Student: The target is a nicotinamide-nucleotide amidohydrolase family protein from Pseudomonadota: MQPADDARLHELTGQLAETLLGRALQLVTAESCTGGWLAKLCTDRPGSSRWFAHGVVTYSNAAKQRLLGVSETALDQDGAVSQSVVEAMASGAKADDPGVVTVAISGVAGPEGGTAEKPVGLVWCAWALPGGRIMSAAEQFAGDRDAVRRQALVLALTGLLSRLGEAPHTG

The starting binder is an antibody Fv, numbered sequentially along each chain: VH: EVQLQQSGAELVKPGASVKISCKASGYTFTNYTMNWVKQSRGKSLEWIGYINLFFDIINYNQRFKGKATLTVDKSSSTAYIQLNSLTSEDSAVYYCARNKYPDRPGMDYWGQGTSVTVSS VL: DIVMTQTTSSLSASLGDRVTISCRASQDILKNLNWYQQKPDGTVKLLLYYADDLQSGVPSRFSGSGSGTDYSLTISNLEPEDIATYYCQQMSILGSTFGGGTKLEIK

Where do they meet?

Tutor: The structures and binding outcomes here are computed predictions, not measurements. In heavy-chain CDR-H2, Y50 and N52 hydrogen-bond to target E139, while F54, F55 and I57 cover a hydrophobic patch around target F141, V154 and L155. CDR-H3 reaches target S162 and R163, and the light chain meets target Q83, L122, R133 and A138.

Student: Heavy-chain F55 rests on target F141, V154 and L155. Is predicted binding lower or higher after F55M?

Tutor: Much lower, and no reliable pose emerges. Methionine is hydrophobic too, so the patch probably needs the shape of the flat, rigid ring.

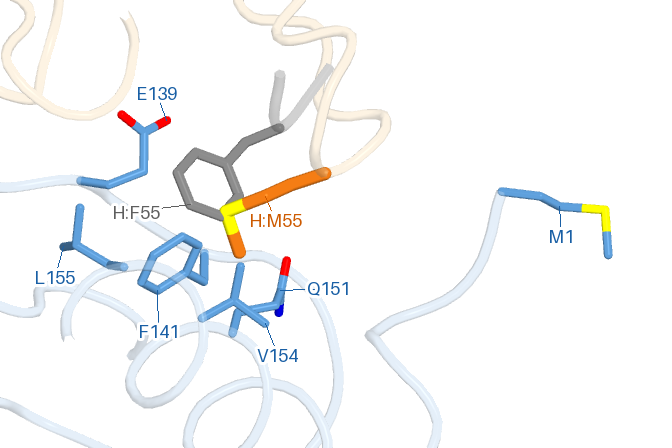
Heavy-chain F55M near target F141, V154 and L155, with the old side chain gray, the new one orange and target residues blue. Dashes in these pictures mark polar contacts in a single prediction; a bond that most other predictions lack is treated as absent in the text.

Student: Heavy-chain Y101 lies against target S162 and R163, while heavy-chain R104 grazes target Q83 and S136. Would skipping Y101F+R104H mean missing a better binder?

Tutor: Yes, it is predicted to bind far better and becomes the baseline. F101 sits against target A137, A138, E139 and L155, while H104 makes no lasting contact. Losing the hydroxyl may let the ring settle on that largely nonpolar surface, but neither replacement can be credited alone.

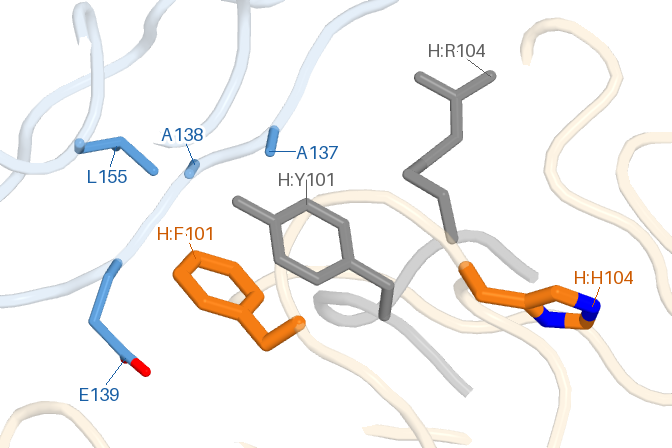
Heavy-chain Y101F+R104H with target A137, A138, E139 and L155, the old binder overlaid on the new pose.

Student: Heavy-chain F55 now touches target F141, Q151, V154 and L155, and heavy-chain I57 touches target E139 and F141. Is F55W+I57N tighter or looser than the baseline?

Tutor: Far looser in the prediction, with no dependable pose. Tryptophan may be too bulky, asparagine too polar beside target F141, or both.

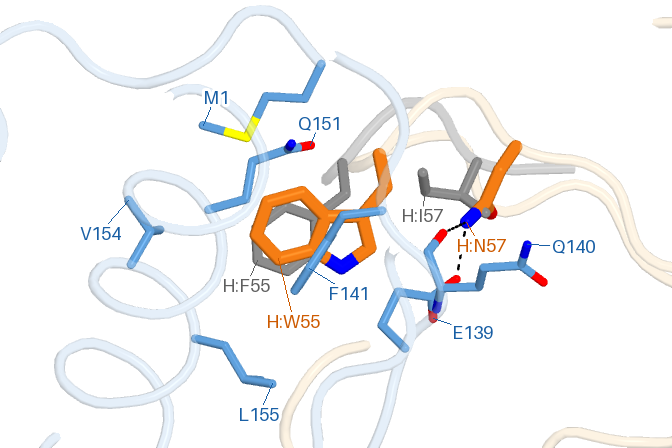
Heavy-chain F55W+I57N near target E139, F141, Q151, V154 and L155.

Student: Heavy-chain N31 only brushes target T170, and heavy-chain F55 has those same contacts. Would N31H+F55L be worth keeping?

Tutor: No, predicted binding falls steeply, and the binder's placement is uncertain. Given F55M, I suspect the missing ring, although this mutant cannot separate the two replacements.

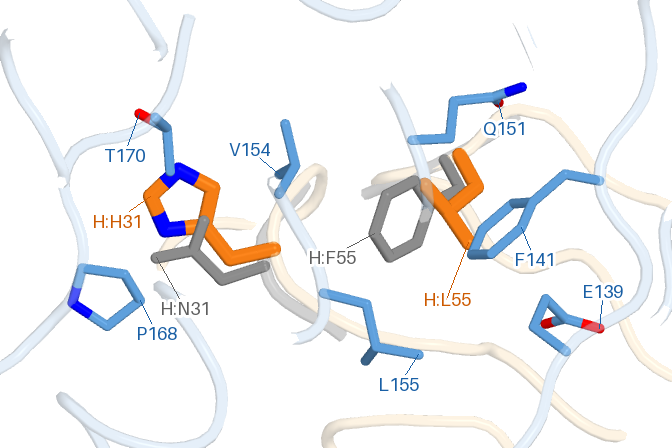
Heavy-chain N31H+F55L overlaid on the earlier pose, with target F141, V154, L155 and T170.

Student: Heavy-chain P102 contacts target W127 and L155, and its backbone hydrogen-bonds to target R163. Does P102L lower or raise binding?

Tutor: It raises predicted binding and joins the baseline. Leucine keeps the backbone bond and leans on target T158, while heavy-chain F54 loses contact with target T170. A longer nonpolar side chain on a freer backbone may fit this target helix better.

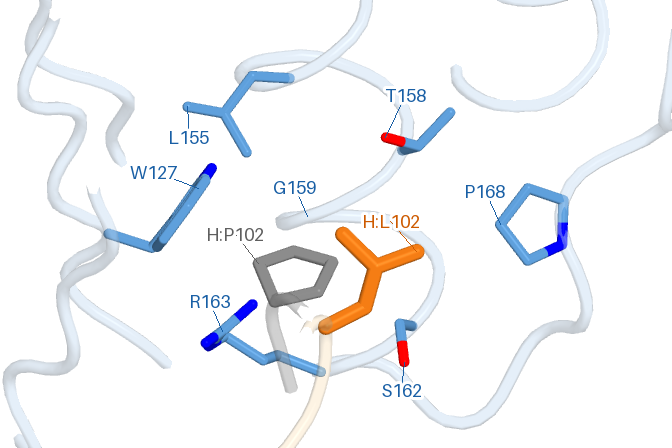
Heavy-chain P102L among target W127, L155, T158 and R163.

Student: Heavy-chain I57 lies against target E139 and F141. If I leave out I57V, do I miss a better binder?

Tutor: Yes, modelled binding improves, so V57 is carried forward. Valine touches only target E139, and heavy-chain F101 loses its own contact with that residue. Trimming a methyl group might ease crowding, but the contacts alone don't explain the gain.

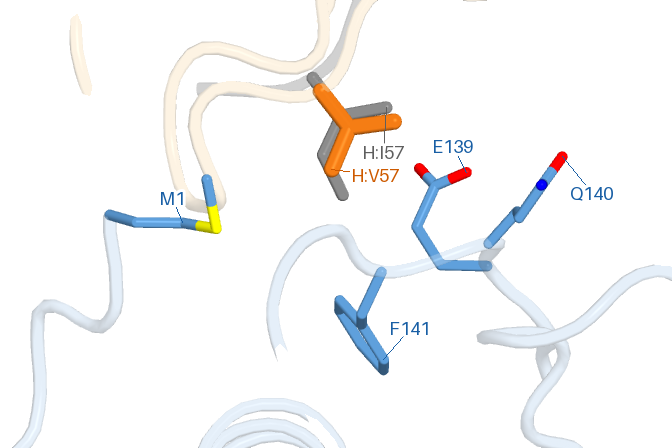
Heavy-chain I57V beside target E139, Q140 and F141.

Student: In this baseline, heavy-chain F55 covers target F141, V154 and L155. Is the F55I mutant a tighter or a looser binder?

Tutor: Much looser, as modelled. Isoleucine touches target E139, F141 and L155, and the pose shifts. Heavy-chain F54 gains target G159 and S162, and heavy-chain V57 gains target F141. However, heavy-chain L102 loses target T158 and a backbone bond to target S162, and light-chain L30 leaves target Q83. A branched side chain apparently cannot seat the binder as the ring does.

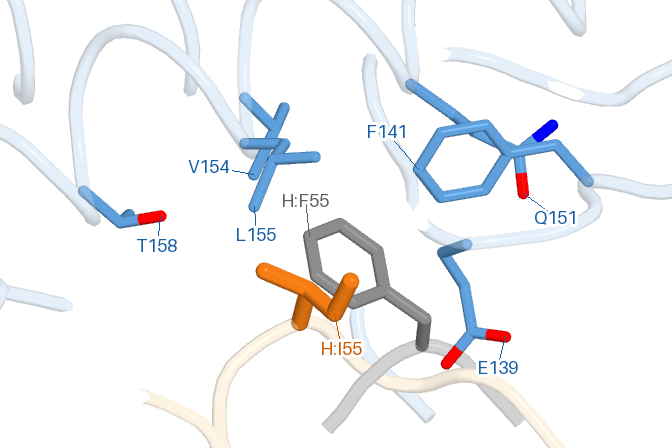
Heavy-chain F55I with target E139, F141, V154 and L155.

Student: Light-chain N32, in CDR-L1, hydrogen-bonds to target Q83. Would N32R be worth adopting?

Tutor: No, computed binding declines sharply. Arginine lies against target Q83 and W124 without that hydrogen bond. Light-chain L30 gains a backbone bond to target Q83, but heavy-chain L102 loses its bond to target S162. The long, charged side chain may be too much for this space.

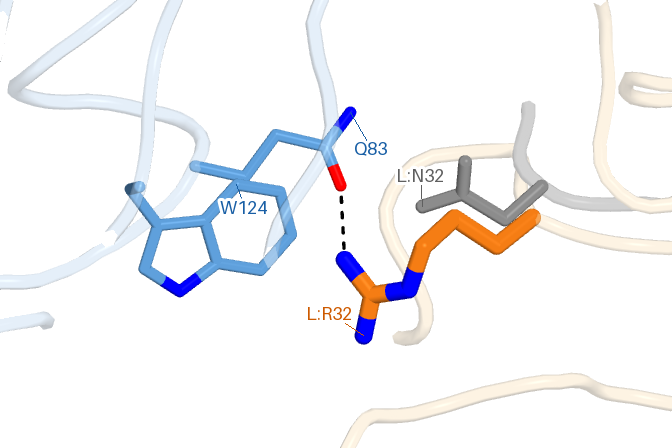
Light-chain N32R beside target Q83 and W124.

Student: Heavy-chain F101 rests on target A138 and L155. Is binding lower or higher with F101H?

Tutor: Lower, by prediction. Histidine touches target E139 instead of those two residues. Its smaller, more polar ring is probably a poorer partner for alanine and leucine.

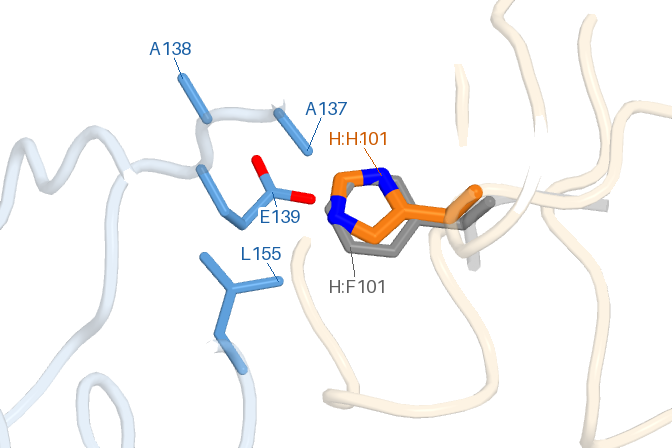
Heavy-chain F101H near target A137, A138, E139 and L155.

Student: Back at light-chain N32, with its hydrogen bond to target Q83, would passing over N32H cost me a better binder?

Tutor: No, it is expected to bind far worse. Yet histidine touches target Q83 and hydrogen-bonds to both it and target E87, so the contacts don't account for the loss. As with arginine, extra bulk may be the trouble.

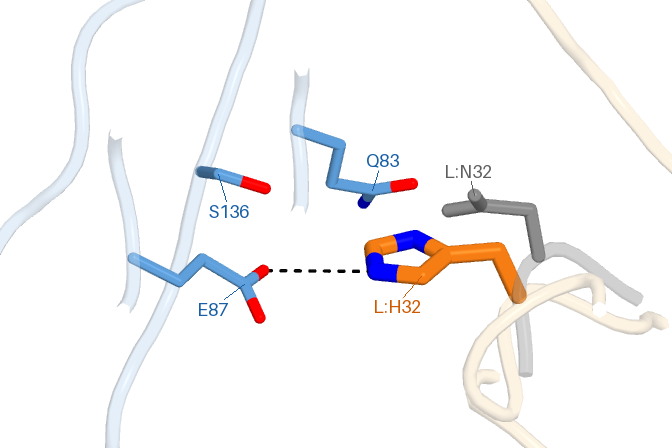
Light-chain N32H with target Q83, E87 and S136.

Student: Heavy-chain L102 touches target T158, with backbone bonds to target S162 and R163. Does L102E bind more tightly or more loosely than the baseline?

Tutor: Far more loosely, the prediction says. Glutamate contacts target L155 and keeps only the R163 bond. Heavy-chain F101 loses target A138 and L155, and heavy-chain F54 trades target T158 for V154. A charge beside this hydrophobic surface probably unsettles the neighboring rings.

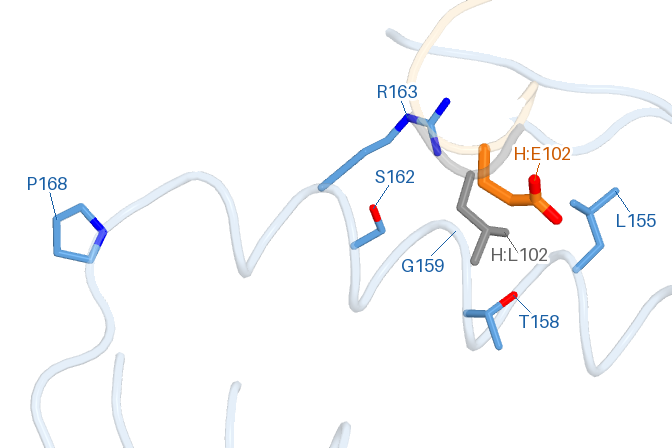
Heavy-chain L102E among target L155, T158, S162 and R163.

Student: Heavy-chain V57 sits against target E139. Would V57P earn a place in the design?

Tutor: No, predicted binding drops greatly. The pose moves, proline just skims target Q15, and heavy-chain Y50 no longer presses against target E139. Proline restricts the backbone and lacks an amide hydrogen, which may distort CDR-H2.

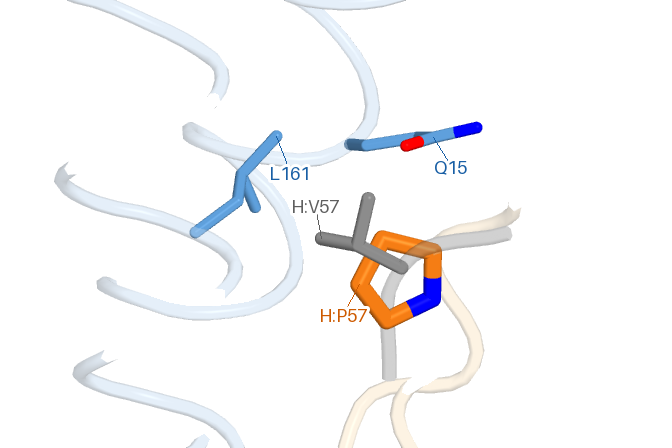
Heavy-chain V57P with target Q15 and L161, the old binder overlaid on the new pose.

Student: Light-chain D53, in CDR-L2, forms a salt bridge with target R133. Does binding go down or up with D53N?

Tutor: Down, as computed. Asparagine makes only glancing contact with R133. It is about the size of aspartate but neutral, which suggests that the charge matters.

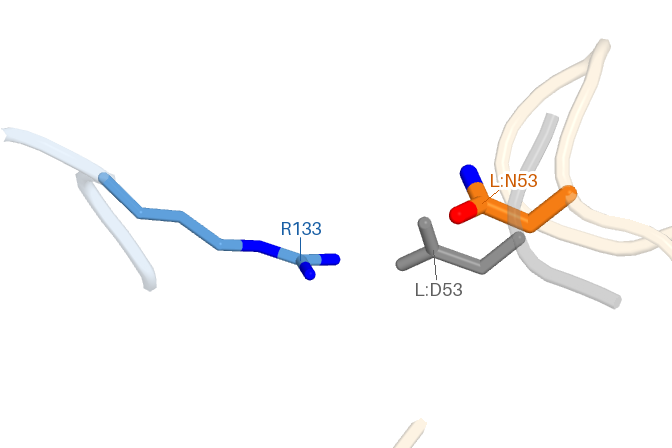
Light-chain D53N beside target R133.

Student: Heavy-chain F101 still lies on target A138 and L155. Would I miss a better binder by omitting F101W?

Tutor: No, modelled binding is much weaker. Tryptophan keeps target L155 but loses A138. Heavy-chain F54 gains target V154, while heavy-chain L102 loses its backbone bond to target S162. The double ring seems too large to sit as phenylalanine does.

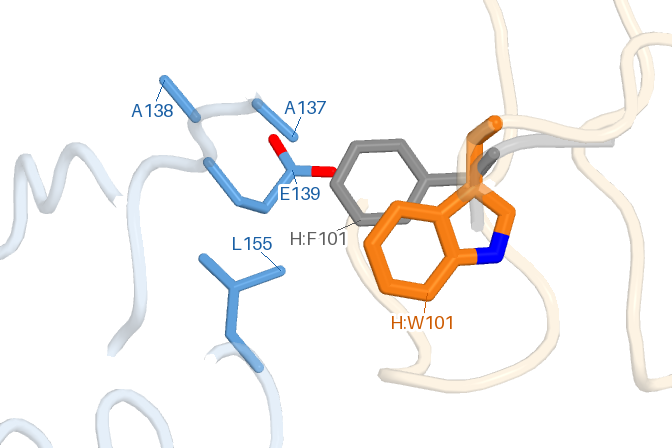
Heavy-chain F101W near target A137, A138, E139 and L155.

Student: Which design comes out best overall?

Tutor: The one carrying heavy-chain I57V+Y101F+P102L+R104H, with the light chain unchanged. It is predicted to bind far better than the start, and its interface is modelled with confidence. Its sequence is: VH: EVQLQQSGAELVKPGASVKISCKASGYTFTNYTMNWVKQSRGKSLEWIGYINLFFDVINYNQRFKGKATLTVDKSSSTAYIQLNSLTSEDSAVYYCARNKFLDHPGMDYWGQGTSVTVSS VL: DIVMTQTTSSLSASLGDRVTISCRASQDILKNLNWYQQKPDGTVKLLLYYADDLQSGVPSRFSGSGSGTDYSLTISNLEPEDIATYYCQQMSILGSTFGGGTKLEIK

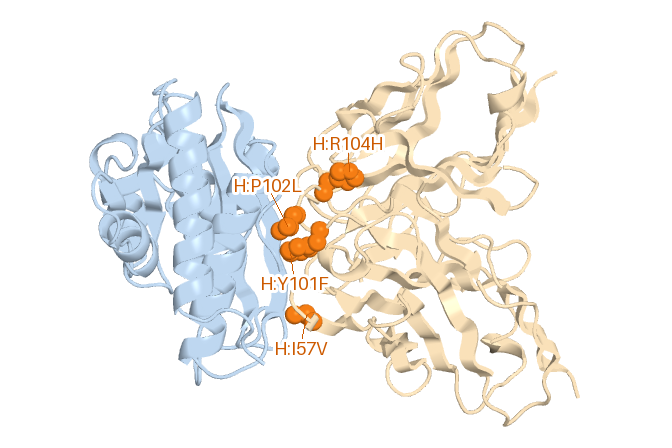
The whole final complex, with the target pale blue, the binder pale orange and side chains that differ from the start as orange spheres.

Student: So what does this target want from a binder?

Tutor: The predictions favor closely fitted nonpolar side chains around target L155. On the heavy chain, that means phenylalanine at 55 against target F141, V154 and L155, phenylalanine at 101 against target A138 and L155, and leucine at 102 against target T158, its backbone bonded to target S162 and R163. Compact valine suits heavy-chain 57. On the light chain, they favor small, polar N32 at target Q83 and negatively charged D53 at target R133.

Other contacts are untested by replacement: heavy-chain Y50 and N52 bond to target E139, heavy-chain F54 touches target T158, light-chain Y50 meets target M135, and light-chain I93 covers target L122 and A138.

The predictions argue against replacing heavy-chain F55, and against a larger or more polar ring at heavy-chain 101, a negative charge at 102 or proline at 57. On the light chain, they disfavor extra bulk at 32, even when it adds a hydrogen bond, and removing the charge at 53.